The target was an AB hydrolase-1 domain-containing protein from Gammaproteobacteria, possibly represented here by just one domain. Its site combined a largely hydrophobic helical surface with a short stretch of loop, and the binder was a 76-residue minibinder. Every structure and outcome below was computed rather than measured, so the effects on binding remain predictions, however believable.

Target sequence: MDKSITPPHIANLALESRVVFETGSGLLSLLTEKSQSIGSGKPVLVIPGFGASDMSTFILRNYLKRSGFEAHGWGLGINRGTTGKVRDSLIKKVAALHQKTNQKVAVVGWSLGGIFARELARNQTQHIDCVVTLASPFAGSPHGNRLFPIALLVSGKPFTKEDEQSFDRRTTPPPVRTLALHSRTDGIVNWKCSLEPIAAESFNDEVQCSHFGFPSNPQVLRKVAMFIAATPN

Starting binder: MTPAQRAALAANFLLLKIMFPDDGSTLEEFLDFISDEGWSEAFDFVLPLQMGPDSPEMKAWLRRFRRWVRRRRRRR

Modelled complex:
Amino acid sequence: MDKSITPPHIANLALESRVVFETGSGLLSLLTEKSQSIGSGKPVLVIPGFGASDMSTFILRNYLKRSGFEAHGWGLGINRGTTGKVRDSLIKKVAALHQKTNQKVAVVGWSLGGIFARELARNQTQHIDCVVTLASPFAGSPHGNRLFPIALLVSGKPFTKEDEQSFDRRTTPPPVRTLALHSRTDGIVNWKCSLEPIAAESFNDEVQCSHFGFPSNPQVLRKVAMFIAATPN
Amino acid sequence: MTPAQRAALAANFLLLKIMFPDDGSTLEEFLDFISDEGWSEAFDFVLPLQMGPDSPEMKAWLRRFRRWVRRRRRRR
Repeated sequence: MDKSITPPHIANLALESRVVFETGSGLLSLLTEKSQSIGSGKPVLVIPGFGASDMSTFILRNYLKRSGFEAHGWGLGINRGTTGKVRDSLIKKVAALHQKTNQKVAVVGWSLGGIFARELARNQTQHIDCVVTLASPFAGSPHGNRLFPIALLVSGKPFTKEDEQSFDRRTTPPPVRTLALHSRTDGIVNWKCSLEPIAAESFNDEVQCSHFGFPSNPQVLRKVAMFIAATPN
Repeated sequence: MTPAQRAALAANFLLLKIMFPDDGSTLEEFLDFISDEGWSEAFDFVLPLQMGPDSPEMKAWLRRFRRWVRRRRRRR
């Protein structure tokens, strides 16, 4: 981990208020944009961020549906950051979606949901087409995430040297094609924490987006749909 | 309020009507609420909704908005 990485500047936190415009624009794009039939029925599993439910990904999931994807929420309520039964449920879900559709599953994760998406792809590679992470704090340092202190408080445990080593092990790209989206003006997660290392099938792209706007921002919606539509090879 | 701000808030009001179809408030009341109480109330609508329509934070926002609407209607 890079211990010099800090949370984003306070000015970026103020810019999180633009989520109002991003949510509005995203809903308008969903309702008014001419749909493209690019999804070919490909199953997509969308995982919400810490403290969020499938409601947070409503606009993203419906945008993907209109694009011809079979988009699904994770169906597990509010993401509280715990992994036990959640991991088992996600494993079963991607296997079932692959079987049902005869297509490997694209997994899209917002914030903490992207960490879940990356680990799911390592464990269930045979069922997963690709991963997209949306402002996910999987790299750099956990201290670059404004929600990290809150997550520690909820856990009731200190962040140990073993946790640091576990974090460092999880920065390796998942073994599928992967797109990591980041915003340099993200007010919650330092954008350097959301970068995949350089690898043959790992890509980074920048969007102009608040942290909380990622599931709604039209630039994000379009980039996600285009990446997951690409044929694996 | 700029036309772009008004359009963004109108879309957010449509989201409110989708999520709370029994709510009796009007677009004018929603726009006036944000104008009078500040843009922080629009942020405080969007963010708790991401937790879900039944979250305590979303319920608290709805109570504030509905109280404000009742007060405004009494003055008319």

The binder's first helix lay against target V20, F21, G24, L27 and L28, reaching to M55 and F58. Its third helix covered target S17, V19, V20 and T23 and ran on toward S53 and F212.

The first mutant carried N12→L, M19→N and M51→R, and given these swaps the binder was predicted to bind better. In helix 1, N12 had hydrogen-bonded to the backbone of target V20, whereas leucine rested against T23. The shorter N19 kept target M55 but lost F58. In helix 3, R51 retained the backbone hydrogen bond to target S53 and added a bond to the backbone of G51. Binder A11 and L15 also gained target L27, while V46 and P53 each gave up some packing. Anchoring to the loop may have helped, but no swap could be credited alone. This became the best design so far.

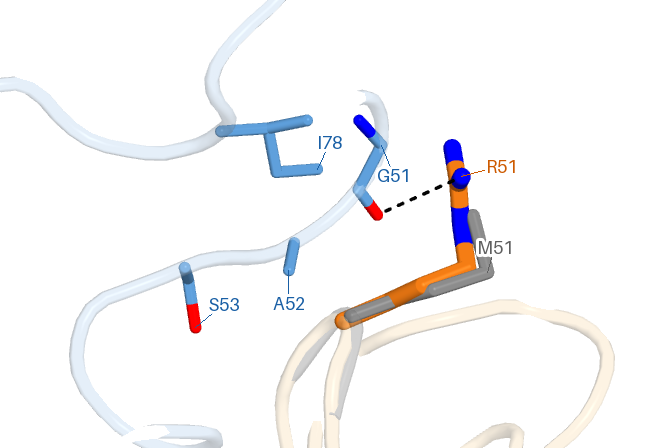
Binder M51→R beside target G51, A52, S53 and I78, with the old side chain gray, the new one orange and target residues blue. These views use one predicted model apiece and draw its polar contacts as dashes; the text follows the consensus of the predictions, so the two can differ.

The form with L47→A and R51→E was predicted to grip the target far less tightly, and no reliable pose emerged. Alanine probably could not reach target F212 as leucine had, and glutamate cannot donate a side-chain hydrogen bond to a backbone carbonyl as arginine can. Both swaps were dropped.

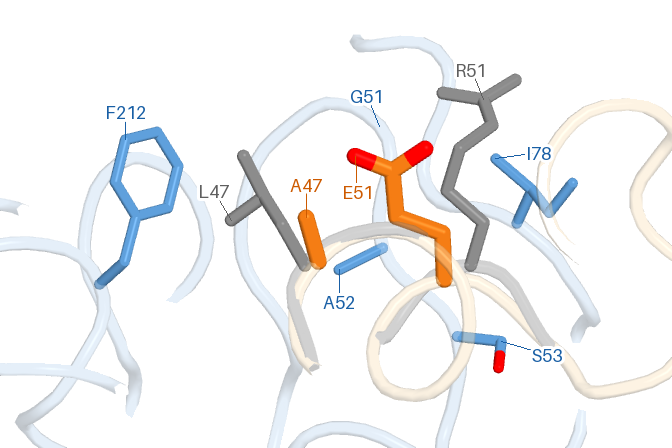
Binder R51→E and L47→A, overlaid on the earlier pose, with target G51, A52, S53, I78 and F212.

For predicted binding, F43→L with Q50→D was strongly detrimental, leaving the binder's placement uncertain. In helix 3, F43 had covered target S17, V19 and V20. Q50 had bonded backbone to backbone with target S53, leaned on S56 and hydrogen-bonded to the backbone of F212. Aspartate, shorter and charged, plausibly could not bridge that gap.

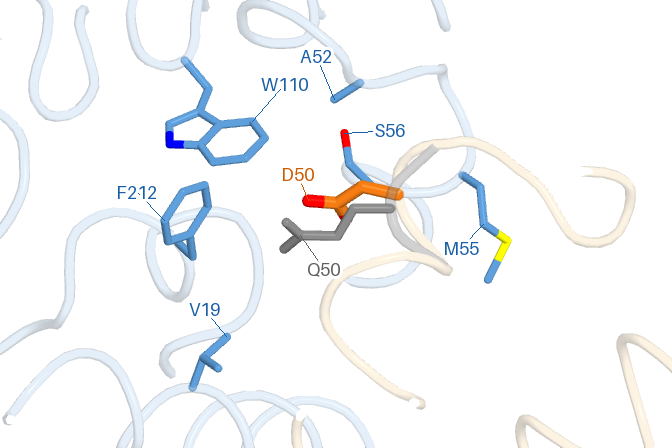
Binder Q50→D, overlaid on the earlier pose, with target V19, A52, M55, S56, W110 and F212.

Judged against the best design so far, Q5→F with Q50→R conferred greatly diminished predicted binding, again without a dependable pose. Q5, early in helix 1, had touched target F21, and a rigid ring may have fitted there less easily. Arginine can donate hydrogen bonds, but its length and charge may not have suited the space Q50 filled.

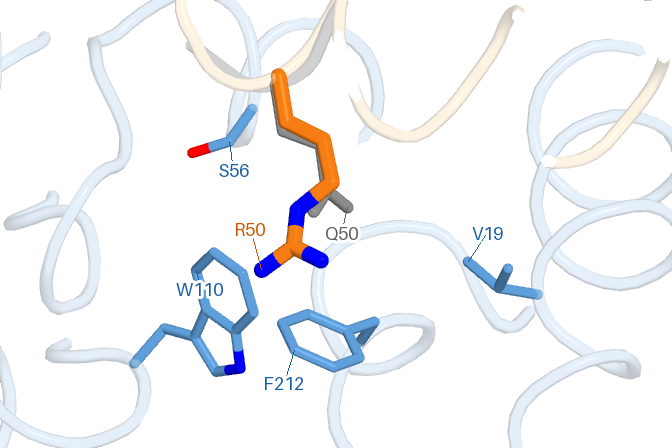
Binder Q50→R, overlaid on the earlier pose, with target V19, S56, W110 and F212.

In a word, the prediction for L12→Y with Q50→Y was worse, and by a wide margin. No convincing complex formed. Broad rings replaced both the leucine against target T23 and the slender glutamine beside S56 and F212, so crowding at either spot was a reasonable guess.

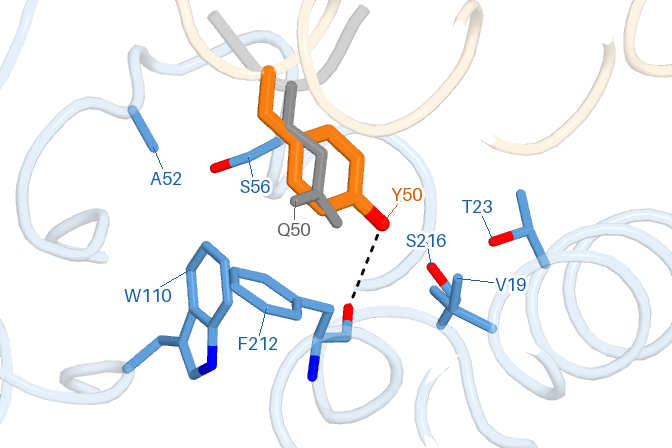
Binder Q50→Y with target V19, T23, A52, S56, W110, F212 and S216.

Scoring of A8→L with F43→V placed the mutant far below the best design so far in predicted binding, with no trustworthy pose. A8 in helix 1 had only grazed target F21, G24 and L28. Leucine may have been too large where the helices approached, while valine removed the ring over target S17, V19 and V20. Their separate effects were unknown.

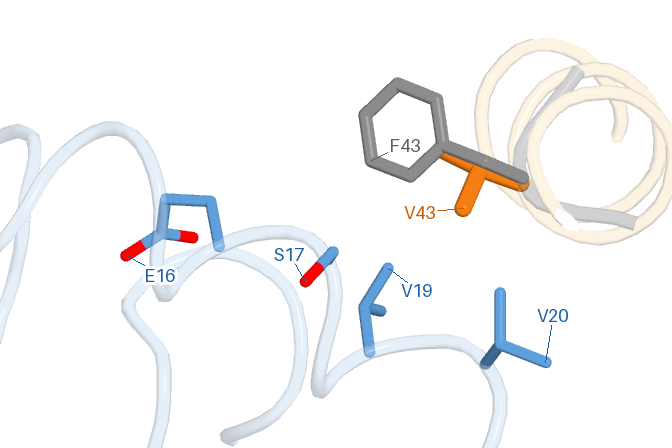
Binder F43→V, overlaid on the earlier pose, with target E16, S17, V19 and V20.

Given P3→R and W39→F, the binder was expected to bind better. Position 3 made no lasting target contact as either residue. In helix 3, phenylalanine kept tryptophan's packing on target V20 and F21. Elsewhere, binder A8 gained target G24, L9 gained F21 and R51 gained I78. The smaller ring may have let the helices settle closer, though P3→R could also have contributed. Both swaps were carried forward.

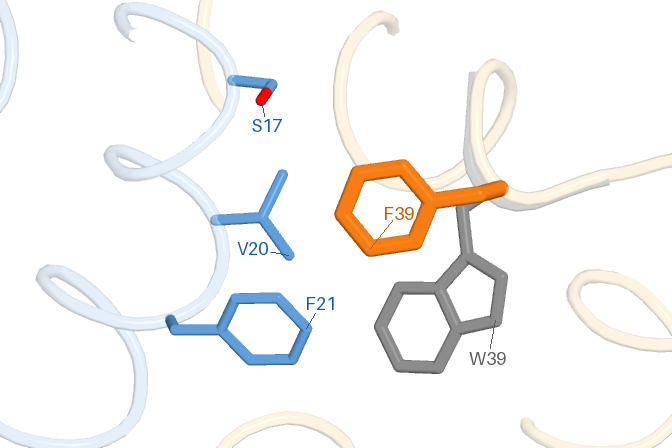
Binder W39→F with target S17, V20 and F21.

The form with S40→G, A42→L and F43→V, all in helix 3, was predicted to hold the target less tightly. Position 40 stayed out of steady contact, and L42 met target V20 just as alanine had. V43 kept target S17 and V20 but lost V19, which binder L47 picked up. Binder L12 gained target V20, and A8 lost F21. These shifts did not clearly explain the decline, and the mutant was set aside.

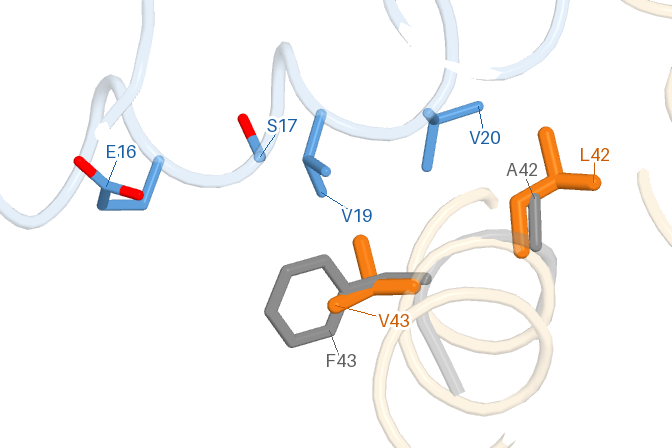
Binder F43→V and A42→L with target E16, S17, V19 and V20.

In the predictions, F43→V with R72→Y was severely detrimental to binding, and the pose became unreliable. Valine again shrank the side chain facing target S17, V19 and V20. R72, in helix 4, had no steady contact with the target, so the interface offered no account of its part.

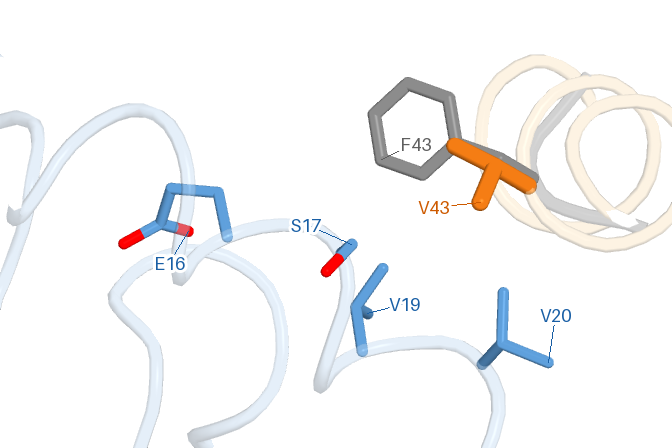
Binder F43→V, overlaid on the earlier pose, with target E16, S17, V19 and V20.

Compared with the best design so far, S40→G with F43→V conferred improved predicted binding and took its place. G40 made no steady contact, V43 sat on target S17 and V20, and binder L47 took over V19. Binder L14 lost target L27 and R51 lost I78, so the contacts hardly explained the gain. Still, valine could evidently serve at 43 in the right company. This mutant also differed from the earlier S40→G triple only in keeping A42, which marked A42→L as the liability there, perhaps through excess bulk against target V20.

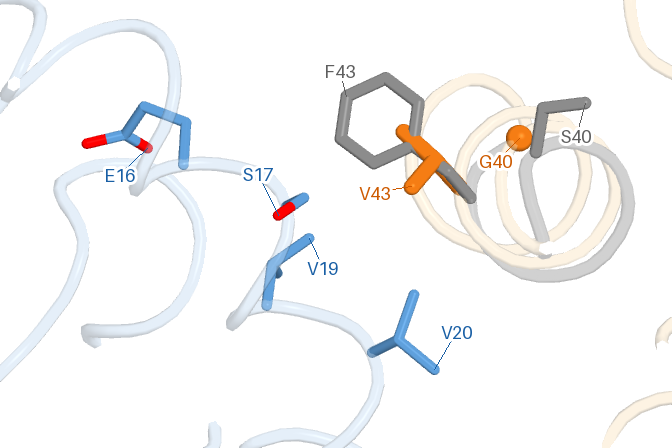
Binder F43→V and S40→G with target E16, S17, V19 and V20.

Summed up briefly, Q5→F with A8→Y was much worse in predicted binding, yielding no credible pose. Q5 had lain against target F21, and A8 against F21 and G24. Glycine lets a neighboring helix come very close, so tyrosine, like leucine before it, probably lacked room at position 8.

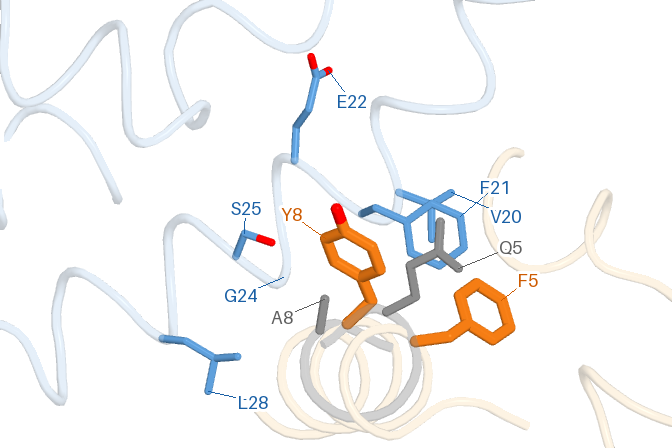
Binder A8→Y and Q5→F, overlaid on the earlier pose, with target V20, F21, E22, G24, S25 and L28.

Q5→F with L9→M ranked well below the best design so far for predicted binding, and could not be placed with confidence. L9 in helix 1 had only brushed target V20, and methionine was a mild change. Suspicion fell on losing Q5 beside target F21, since every mutant with F5 fared badly, though none tested it alone.

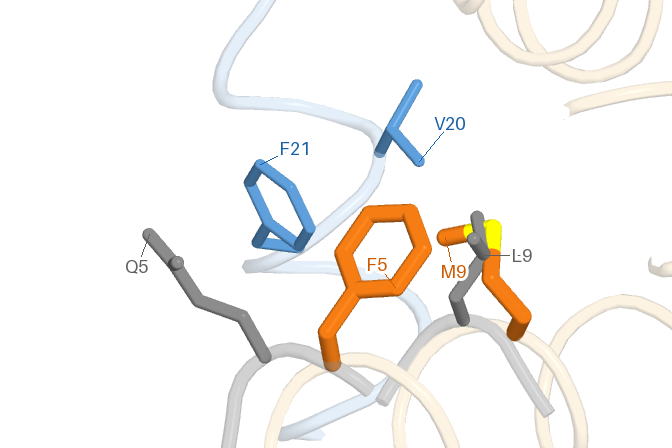
Binder Q5→F and L9→M, overlaid on the earlier pose, with target V20 and F21.

With L14→Q, N19→L and V46→E, the binder was expected to bind far worse, and its pose was unresolved. L14 had scarcely reached target L31, and N19 had rested on M55. V46 had nestled against target V19, V20 and T23. Burying a charge on that greasy patch seemed the likeliest cost, although it was not isolated.

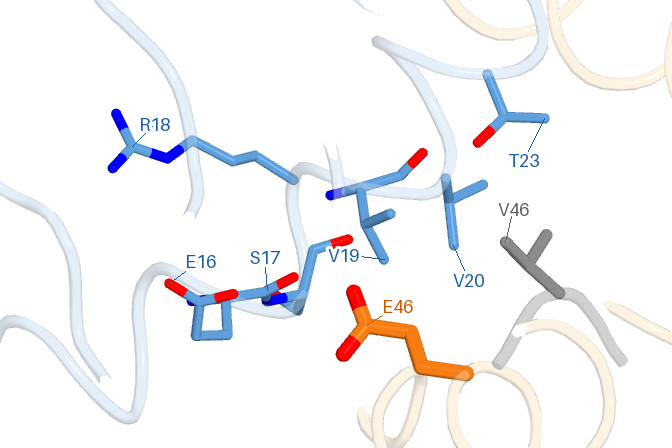
Binder V46→E, overlaid on the earlier pose, with target E16, S17, R18, V19, V20 and T23.

The M1→Q, L15→H and Q50→H form had a much weaker predicted grip and no settled pose. Polar residues replaced M1 at the binder's tip, against target F21, and L15 in helix 1, against L27. Histidine also may not have matched the reach of Q50, which by then touched target W110 as well. Every replacement for Q50 had fared poorly, always alongside other swaps.

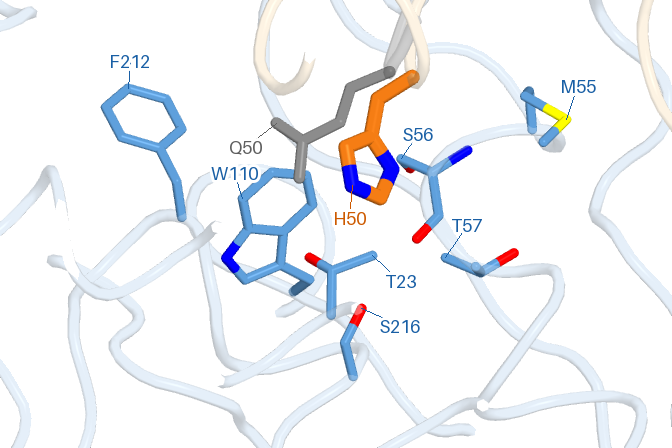
Binder Q50→H, overlaid on the earlier pose, with target T23, M55, S56, T57, W110, F212 and S216.

For modelled binding, L12→Q with F39→H was highly detrimental, and the binder adopted a different pose. L12 had packed against target T23 and G24, and F39 against S17, V20 and F21. Now Q12 touched target I150, while H39 lay on L153 and V154 and hydrogen-bonded to the L153 backbone. Making both positions polar presumably weakened their hold on the original hydrophobic surface.

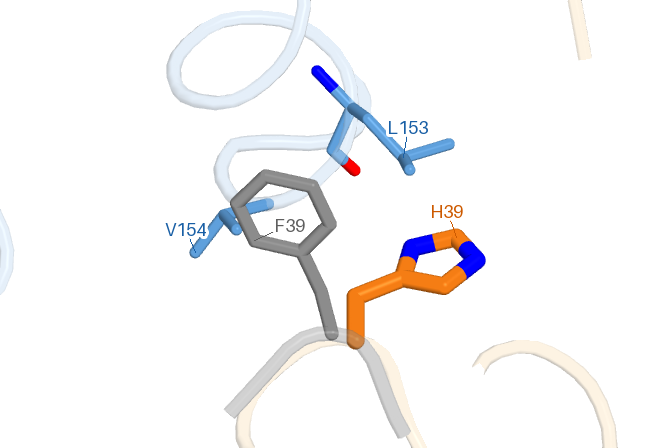
Binder F39→H with target L153 and V154, the earlier binder superimposed on this mutant's pose.

Relative to the best design so far, A7→S with F39→I brought sharply diminished predicted binding and no firm pose. A7 in helix 1 had been only marginally in touch with target L28. Isoleucine kept position 39 hydrophobic but lacked a flat ring to spread over target S17, V20 and F21, suggesting that shape mattered too.

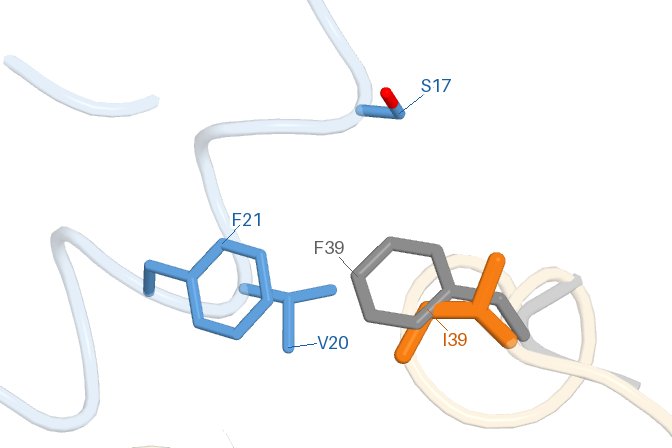
Binder F39→I, overlaid on the earlier pose, with target S17, V20 and F21.

The best design overall carried P3→R, N12→L, M19→N, W39→F, S40→G, F43→V and M51→R. It was predicted to bind far better than the start, with a confidently modelled interface.

Final binder: MTRAQRAALAALFLLLKINFPDDGSTLEEFLDFISDEGFGEAVDFVLPLQRGPDSPEMKAWLRRFRRWVRRRRRRR

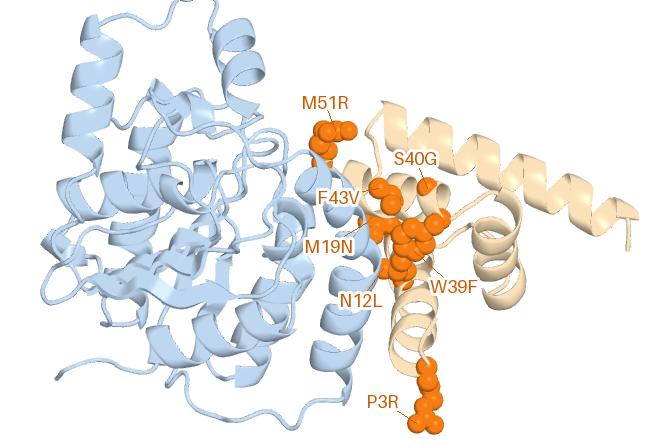
The final complex, with the target pale blue, the binder pale orange and side chains that differ from the start as orange spheres.

The predictions favored close, mostly nonpolar coverage of the target helix from S17 to L28. On the binder, that meant small alanines at 8 and 42, leucines at 12 and 15, phenylalanine at 39, and valine at 46. Valine at 43 did well when paired with G40 and A42, with L47 covering target V19 and F212. Near the target's G51–S53 loop, the favored residues were polar: glutamine at 50, bonding to the backbones of S53 and F212, and arginine at 51. Binder N19 and L49 covered target M55, and Q5 lay against F21. The predictions argued against bulk at binder positions 5, 8 and 42, acidic residues at 46 and 51, losing the aromatic hydrophobe at 39, and any tested replacement of Q50, though most of these lessons were inferred from swaps made together.